Biochemist: The target is ribosome maturation factor RimP from Saccharopolyspora erythraea: MSSPPRGEVAARLEPVVAEAVSAAGFDLEELDVQQAGRRRLVKVVVDAEEGVGLDEISEISRAVSKVLDAHEHVLAGSYTLEVTSPGVDRPLTRPRHWRRARYRLVRVRLADGSDLVVRVGEADDEGVVVLADGEIRTLAYRDVERAVVEVEFQQPPAEDLVRLERAADGAPERGGDRGDTEESR

The starting antibody Fv, numbered sequentially along each chain, is: VH: QVQLQQSGAEVKKPGESLKISCKGSGYNFNDYFIGWVRQMPGKGLEWMGIIAPGQSVSRYSPSFQGQVTISADKSISTAYMQWSSLKASDTAMYYCARIPAWYNLLFNLSEEYNQTIWGQGTMVTVSS VL: DIQMTQSPSTLSASVGDRVTITCRASQSIDIYLAWYQQKPGKAPKLLIYQASTLASGVPSRFSGSESGTEFTLTISSLQPDDFATYYCQQTYSYNRTFGQGTKLEIK

Modelled complex:
């Protein structure tokens, strides 16, 4: 009896895997099933607002393994499970992505067609404070066409982080309760 | 459960090419850097370079720039080191290491995010 | 390029001794220094990261400290299992240079 196609296997497993991941308090971002020699490789990508630690990865791996074992007939044999988080290779498309990218460099394409590289500060539901070309500014998410984190192997300059923290601390006089109608201080 | 499995020992002649591998398992391969370290027989540890597998971005120690190629295939959680033409002086033990990214430390996640994990090493012998 | 100068090159001590190994950075590296133990034929084992944080599973007799650009690894009561070569490594930059190593010999 031939094995089902990989896409069909993933589609059949997705509801039960998503339920297990959700019960653990996380989001299923991606489910992929590949053939790796005589075994199937089940790749599960999970995410959460606060990120996903190794303890959480281990917990999710155990939960998903139980679900996969209960659906052994769909997998048509043995499998290897790989549970991961999105990491730094995904575009920033939601406020939570920007919050997790705090202090990272991000390459941004703006809706007006311009490009810039920014260091990420505090983000809220409408926009994000950044350091760009030596200046603090706020980017509204609606003005961002595409944003991708850049790779940095070493610590950011401490001065840049201090400036971003000061910009965040200055926000209290913004008066969020009045919708920024006046800027005292 | 976090493991870096390196490819087996190699015996080669000068002028031959070589590609050795480092496969990560038990963690999110794209969330960490992979570093490479050389140890010549009887000598100390030498940093060679680092890669971010998710973006395929690498940086080399100045001493190794142009001498080797560091790459990764994130679809199979594997990093590579490659020589186009081996020399006898390339005889050494080569380690890969999973390097925590500085931004993982900022979020103070589990202790495991903060620690470097090493592969078992690949012995490369290049001789007549 | 950040150079790490490690001393001594060799150290002989008896079981129960307190030993120290020193590493100096050629420039400020903040706290971004790691200590490794390596036994013959084995991969290096992380002992300490960020100058003073003990790695998981490492005995509490190991400790690290820093003052400016000088970093110290201390073994408070040497055990037979501590025979090894020790390396410091700066982890401040992408070019994560090692010290030259200290071979610790136990009598």
């Amino acid at each position: 009896m031939s094995s089902p196609p990989r896409g069909e296997v993933a589609a059949r497993l997705e509801p039960v895997v998503a339920e297990a991941v959700s019960a653990a308090g996380f989001d299923l971002e991606e489910l992929d099933v590949q053939q790796a020699g005589r075994r199937r490789l089940v790749k599960v990508v999970v995410d959460a607002e606060e990120g996903v630690g190794l303890d959480e990865i281990s917990e999710i791996s155990r939960a998903v393994s139980k679900v996969l074992d209960a659906h052994e007939h769909v997998l048509a044999g043995s499998y290897t499970l790989e549970v991961t988080s999105p990491g730094v290779d995904r575009p920033l498309t939601r406020p939570r992505h920007w919050r997790r990218a705090r202090y990272r460099l991000v390459r941004v394409r703006l809706a007006d067609g311009s490009d810039l590289v920014v260091r990420v500060g505090e983000a809220d539901d409408e926009g994000v404070v950044v350091l760009a070309d030596g200046e603090i500014r706020t980017l509204a998410y609606r003005d961002v066409e595409r944003a991708v984190v850049e790779v940095e192997f070493q610590q950011p300059p401490a001065e840049d982080l201090v400036r971003l923290e000061r910009a965040a601390d200055g926000a209290p006089e913004r008066g969020g309760d009045r919708g920024d109608t006046e800027e005292s201080r | 459960q976090v493991q870096l499995q390196q490819s087996g020992a190699e015996v080669k002649k000068p002028g031959e090419s070589l590609k050795i591998s480092c496969k990560g398992s038990g963690y999110n391969f794209n969330d960490y850097f992979i570093g490479w370290v050389r140890q010549m027989p009887g000598k100390g540890l030498e940093w060679m370079g680092i890669i971010a597998p998710g973006q395929s971005v690498s940086r080399y120690s100045p001493s190794f720039q142009g001498q080797v190629t560091i790459s990764a295939d994130k679809s199979i959680s594997t990093a590579y080191m490659q020589w186009s033409s081996l020399k006898a002086s390339d005889t050494a033990m080569y380690y890969c290491a999973r390097i925590p990214a500085w931004y993982n430390l900022l979020f103070n996640l589990s202790e495991e995010y903060n620690q470097t994990i090493w592969g078992q090493g690949t012995m490369v012998t290049v001789s007549s | 390029d950040i150079q790490m100068t490690q001393s001594p090159s060799t150290l002989s001590a008896s079981v129960g001794d307190r030993v120290t190994i020193t590493c100096r950075a050629s420039q400020s590296i903040d706290i971004y220094l790691a200590w490794y133990q390596q036994k013959p034929g084995k991969a290096p084992k992380l002992l300490i990261y960020q100058a003073s944080t003990l790695a998981s599973g490492v005995p509490s007799r190991f400790s690290g400290s820093e003052s400016g650009t000088e970093f110290t690894l201390t073994i408070s009561s040497l055990q037979p299992d501590d025979f090894a070569t020790y390396y410091c490594q700066q982890t401040y930059s992408y070019n994560r240079t090692f010290g030259q190593g200290t071979k610790l010999e136990i009598k």

Structural biologist: Every structure and binding effect here is computed rather than measured.

Biochemist: Are heavy N30R and E112L likely to hurt the interaction?

Structural biologist: No, predicted binding stays about the same, so the starting design remains the current lead. In CDR-H1, heavy N30 only grazes target V88, whereas arginine forms a salt bridge with target D89. In CDR-H3, leucine removes a like-charge pairing with target D55 but loosens the packing on target L54. Heavy W102 also loses a hydrogen bond to the target E152 backbone, so gains and losses may cancel.

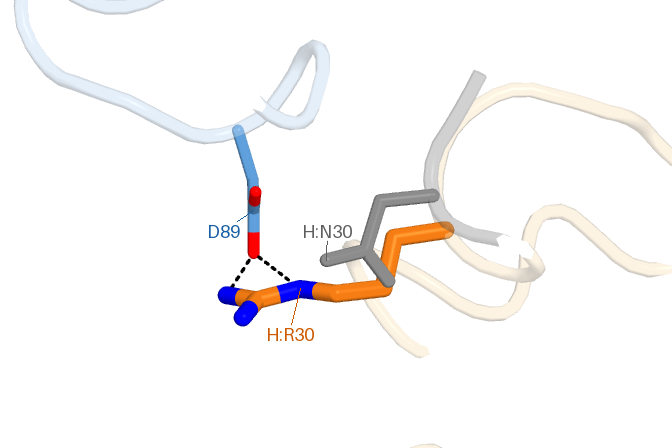
Heavy N30R beside target D89, with the old side chain gray, the new one orange and target residues blue. Here and below, any dashes link polar atoms that lie close in one sampled model; the text follows the consensus of the predictions, so the two can differ.

Biochemist: Are heavy F29V, A101Q and N104R bad news for binding?

Structural biologist: No, the prediction is good news, and this becomes the current lead. None of the original residues holds a steady target contact. Now, in CDR-H3, heavy Q101 hydrogen-bonds to target R104 and heavy R104 brushes target G51, while heavy V29 still makes no lasting contact. Longer polar side chains may help the loop reach the target. However, the pose shifts and some hydrogen bonds to target S85 and Q154 disappear, so no single replacement can take credit.

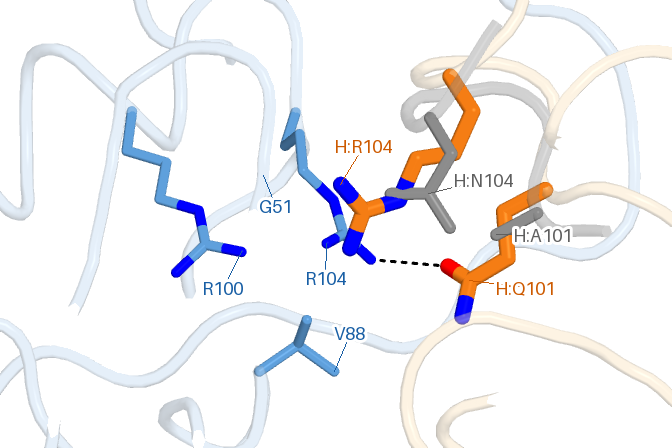
Heavy N104R and A101Q with target G51, V88, R100 and R104.

Biochemist: Characterise the binding outcome of heavy N108Y with light Y32P.

Structural biologist: Essentially unchanged binding is predicted, and neither is kept. Heavy 108 rests against target E50 as either asparagine or tyrosine. Proline in CDR-L1 gives up the hydrogen bond and most of the packing that light Y32 has with target Q155, while heavy F33 gains contact with target E152. That tyrosine's hydrogen bond seems dispensable in this combination.

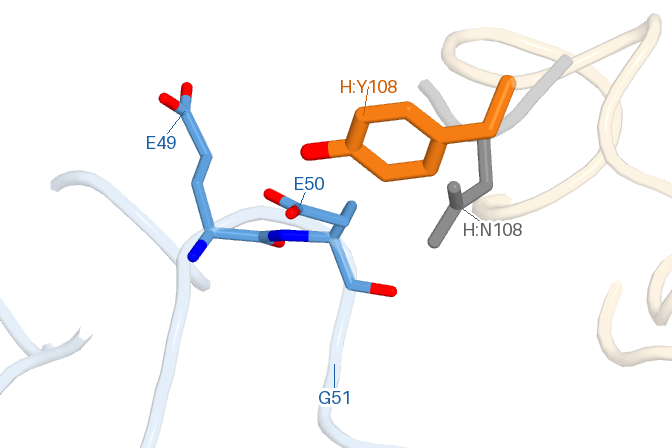
Heavy N108Y with target E49, E50 and G51.

Biochemist: Is the binder improved by heavy V57D and S58F?

Structural biologist: It appears not; predicted binding worsens, and both are dropped. In CDR-H2, heavy V57 lies against target V151 and F153. Aspartate keeps only the F153 contact, and the pose moves. Heavy 58 merely skims F153 as either serine or phenylalanine. A charge beside this hydrophobic patch is plausibly costly, though the replacements are not separated.

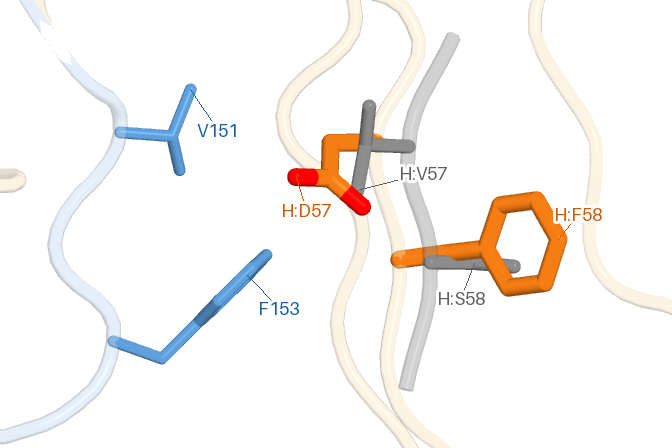
Heavy V57D and S58F with target V151 and F153, the old binder laid onto the new pose.

Biochemist: Are heavy I50V, I51F and R59H likely to hurt the interaction?

Structural biologist: Yes, the predicted loss is large, and the current lead stands. Heavy I50 and R59 in CDR-H2 both press on target F153, with heavy I51 at the fringe. The variant has no reliable modelled placement, so its contacts are unknown. Shortening two side chains and enlarging another may spoil the fit around that ring.

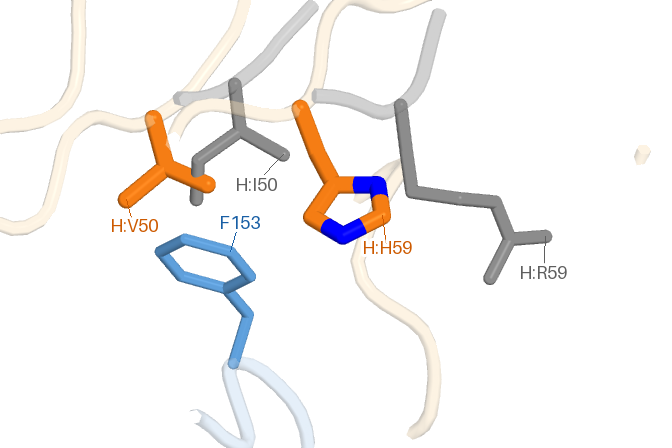
Heavy I50V and R59H with target F153.

Biochemist: Are heavy D31E, Q55N and S58T bad news for binding?

Structural biologist: No, good news is predicted, and all three enter the current lead. Heavy D31 has no steady partner, whereas the longer glutamate just reaches target G51, V52 and S85. Heavy Q55 lies against target V88 and V151; the shorter asparagine keeps V88, leaves V151, and both packs against and hydrogen-bonds to target D89. Heavy 58 still only skims target F153. Elsewhere, heavy F33 gains target E152 and heavy W102 leaves target R104. Small adjustments of reach may suit these loops, but the gain belongs to the set.

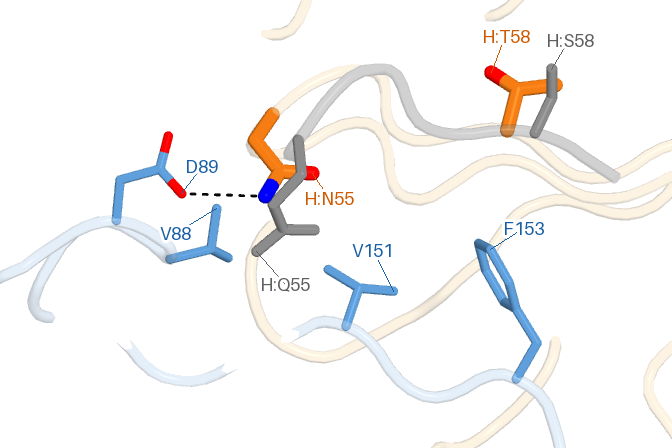
Heavy Q55N and S58T with target V88, D89, V151 and F153.

Biochemist: Characterise the binding outcome of heavy Y113E, Q115R and T116V.

Structural biologist: Computed binding is about the same, so none is adopted. These CDR-H3 positions have no steady target contacts in the current lead. Heavy E113 brings a like charge near target E56, the other two stay clear, and heavy W102 regains target R104. Their detachment from the interface probably explains the tolerance.

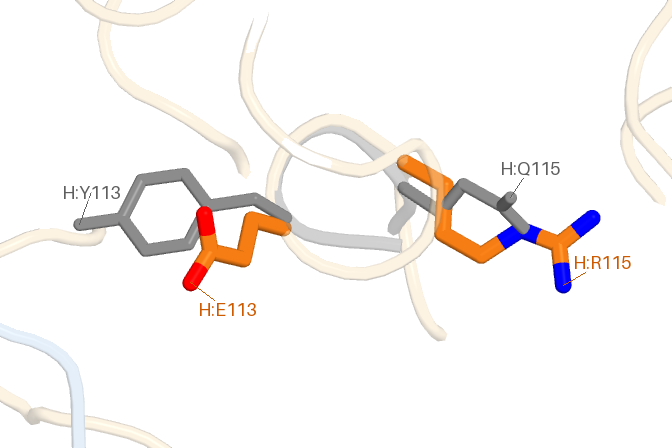
Heavy Y113E and Q115R, with no target residue close enough to draw.

Biochemist: Is the binder improved by heavy N28E, heavy F33P and light Y92V?

Structural biologist: It appears not; predicted binding is far worse, and the current lead stays. Heavy N28 hydrogen-bonds to target S85 and the V52 backbone, heavy F33 covers target V151, E152 and F153, and light Y92 meets target Q155 through packing and a backbone hydrogen bond. No dependable complex emerges for the variant. Glutamate lacks asparagine's side-chain donor, and two aromatic rings disappear, so several causes are possible.

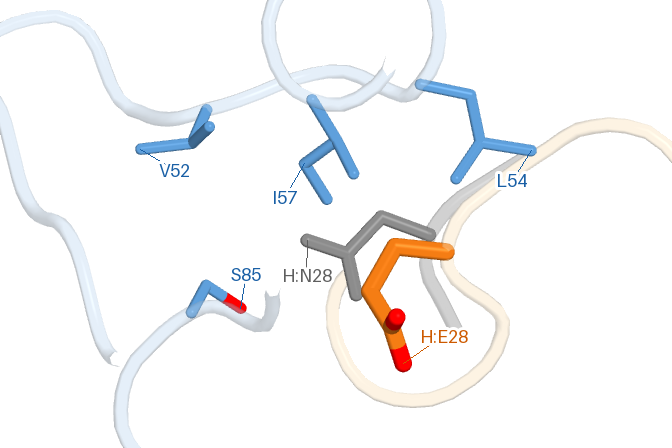
Heavy N28E with target V52, L54, I57 and S85, the variant laid onto the earlier design's pose.

Biochemist: Are heavy I50Y and L109F likely to hurt the interaction?

Structural biologist: Yes, severely in the prediction, and both are discarded. Tyrosine keeps heavy I50's packing on target F153 and adds a hydrogen bond to its backbone. But phenylalanine at heavy 109 loses most of leucine's contact with target E50. Heavy A52 also leaves target F153, heavy N55 loses its bond to target D89, and heavy F107 leaves target E49. The bulkier rings may displace their neighbours.

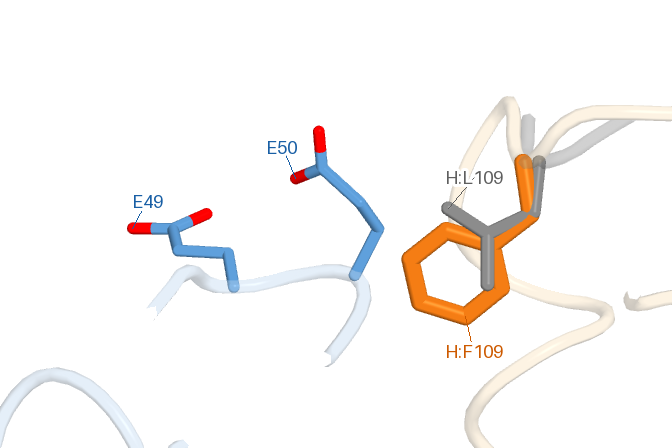
Heavy L109F with target E49 and E50.

Biochemist: Are heavy Q115R and light Y94W bad news for binding?

Structural biologist: No, they are good news in the model, and both join the current lead. Heavy 115 remains off the target. In CDR-L3, light Y94 rests on target F153; the broader tryptophan also covers target Q154 and makes a backbone hydrogen bond with it. Heavy N30 gains hydrogen bonds to target S85. The gain comes despite heavy E31 nearing the like-charged target D47, heavy L109 leaving target E50, and heavy N55 and light Y92 losing their bonds to target D89 and Q155. Wider aromatic coverage may help, but neither replacement is tested alone.

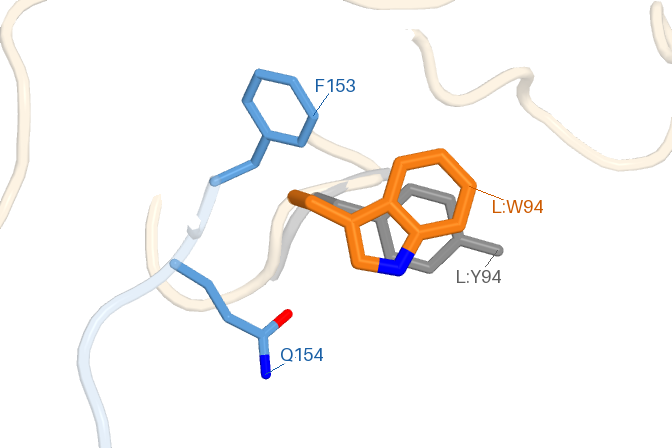
Light Y94W with target F153 and Q154.

Biochemist: Characterise the binding outcome of heavy F33R, Y103E and F107R.

Structural biologist: Greatly impaired binding is predicted, so the current lead holds. Heavy F33 covers target V151 to F153, heavy Y103 packs against and hydrogen-bonds to target R104, and heavy F107 lies on target E49. The new charges look complementary to nearby target residues, yet the variant finds no convincing pose. Charge apparently cannot substitute for this set of rings.

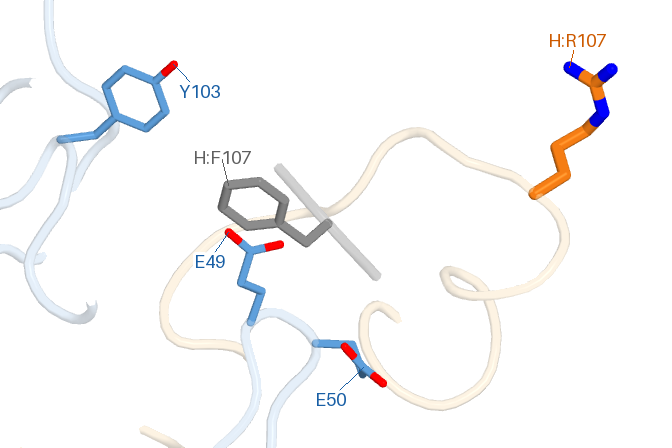
Heavy F107R with target E49, E50 and Y103, the variant laid onto the earlier design's pose.

Biochemist: Is the binder improved by heavy F107Y and light Y92F?

Structural biologist: It appears not; modelled binding worsens, and neither is retained. Heavy 107 extends its packing from target E49 to E50, while light 92 only brushes target Q154 and Q155 either way. Heavy N30 loses its bond to the target S85 backbone, and heavy E31 leaves target G51. Those losses may matter, but contacts at the replaced positions don't explain the decline.

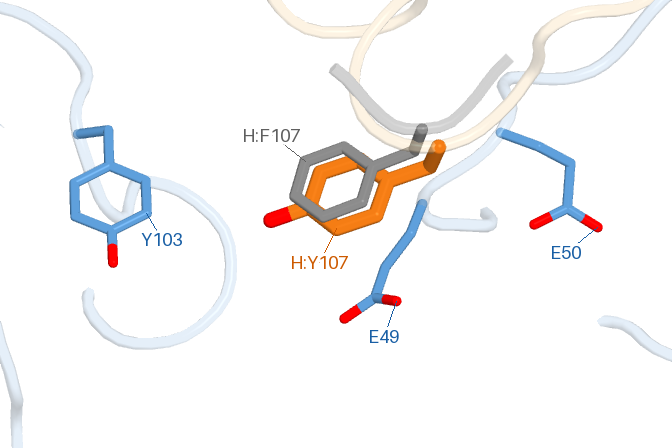
Heavy F107Y with target E49, E50 and Y103.

Biochemist: Are heavy E31A, Y103F and F107P likely to hurt the interaction?

Structural biologist: Yes, predicted binding falls sharply, and the current lead is kept. Alanine escapes the like charge of target D47 but gives up heavy E31's contact with target G51 and its bond to the V52 backbone, only grazing target E50. Heavy F103, lacking the hydroxyl, leaves target R104, and heavy P107 leaves target E49. The pose shifts, and heavy N28 and N30 lose hydrogen bonds too, suggesting that these contacts support one another.

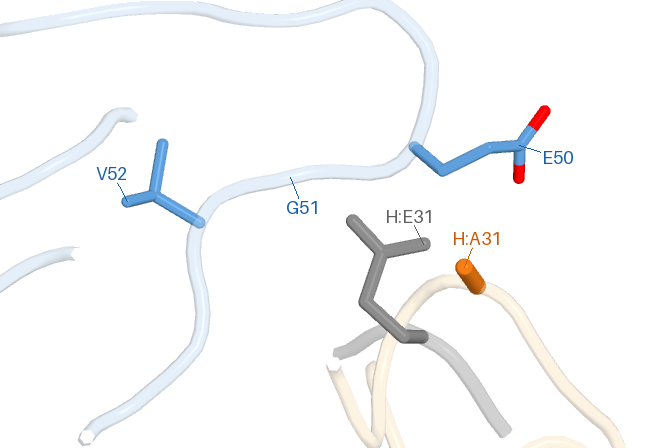
Heavy E31A with target E50, G51 and V52.

Biochemist: Are heavy Y27Q, N55L and Y103I bad news for binding?

Structural biologist: Yes, very bad news in the prediction, and none is carried forward. Heavy Y27 lightly touches target L54, heavy N55 sits against target V88 and D89, and heavy Y103 holds target R104. The variant cannot be placed with confidence. Leucine may suit the acidic D89 poorly, and isoleucine lacks tyrosine's ring and hydroxyl, but the blame cannot be divided.

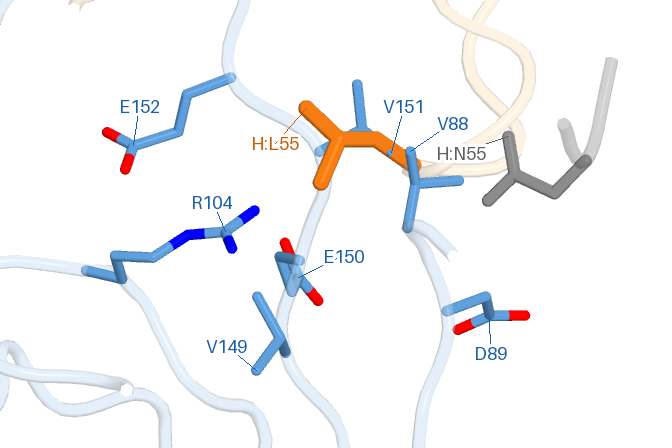
Heavy N55L with target residues including V88, D89 and V151, the variant laid onto the earlier design's pose.

Biochemist: Which design comes out best?

Structural biologist: The one carrying heavy F29V, D31E, Q55N, S58T, A101Q, N104R and Q115R with light Y94W. It has a confidently modelled interface and is predicted to bind far better than the start: VH: QVQLQQSGAEVKKPGESLKISCKGSGYNVNEYFIGWVRQMPGKGLEWMGIIAPGNSVTRYSPSFQGQVTISADKSISTAYMQWSSLKASDTAMYYCARIPQWYRLLFNLSEEYNRTIWGQGTMVTVSS VL: DIQMTQSPSTLSASVGDRVTITCRASQSIDIYLAWYQQKPGKAPKLLIYQASTLASGVPSRFSGSESGTEFTLTISSLQPDDFATYYCQQTYSWNRTFGQGTKLEIK

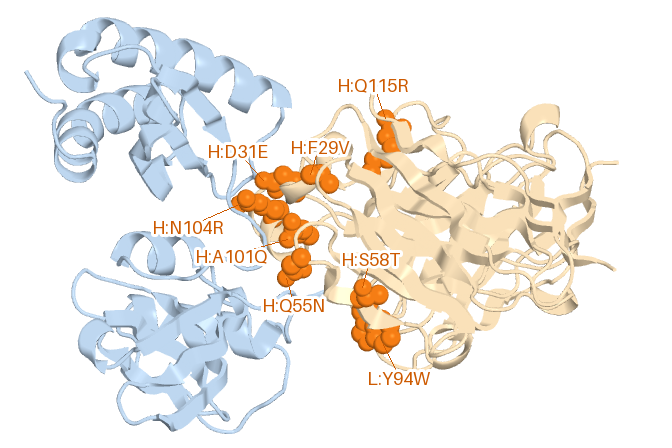
The final complex, with the target pale blue, the binder pale orange and side chains that differ from the start as orange spheres.

Biochemist: What does this target want from a binder?

Structural biologist: The predictions favor a close, largely hydrophobic fit around target F153, supplied by heavy F33, I50, A52, V57, R59 and light W94. Heavy W102 and light Y32 extend the aromatic cover to target Q155.

Along target D47 to L54 and at S85, they favor hydrogen-bonding side chains: heavy N28, N30, E31 and N108, plus heavy R104, which in the final model forms a salt bridge with target D47 and bonds to the A48 and E49 backbone. Heavy F107 supplies a ring against target E49, heavy N55 a small polar group beside target D89, and heavy Y103 a ring and hydroxyl for target R104.

The predictions argue against resizing heavy I50, putting charge at heavy 57, or replacing heavy F33, Y103 or F107. Every variant doing so fares worse, though always alongside other replacements. They also give little reason to pursue a new salt bridge or hydrogen bond at the expense of the surrounding fit.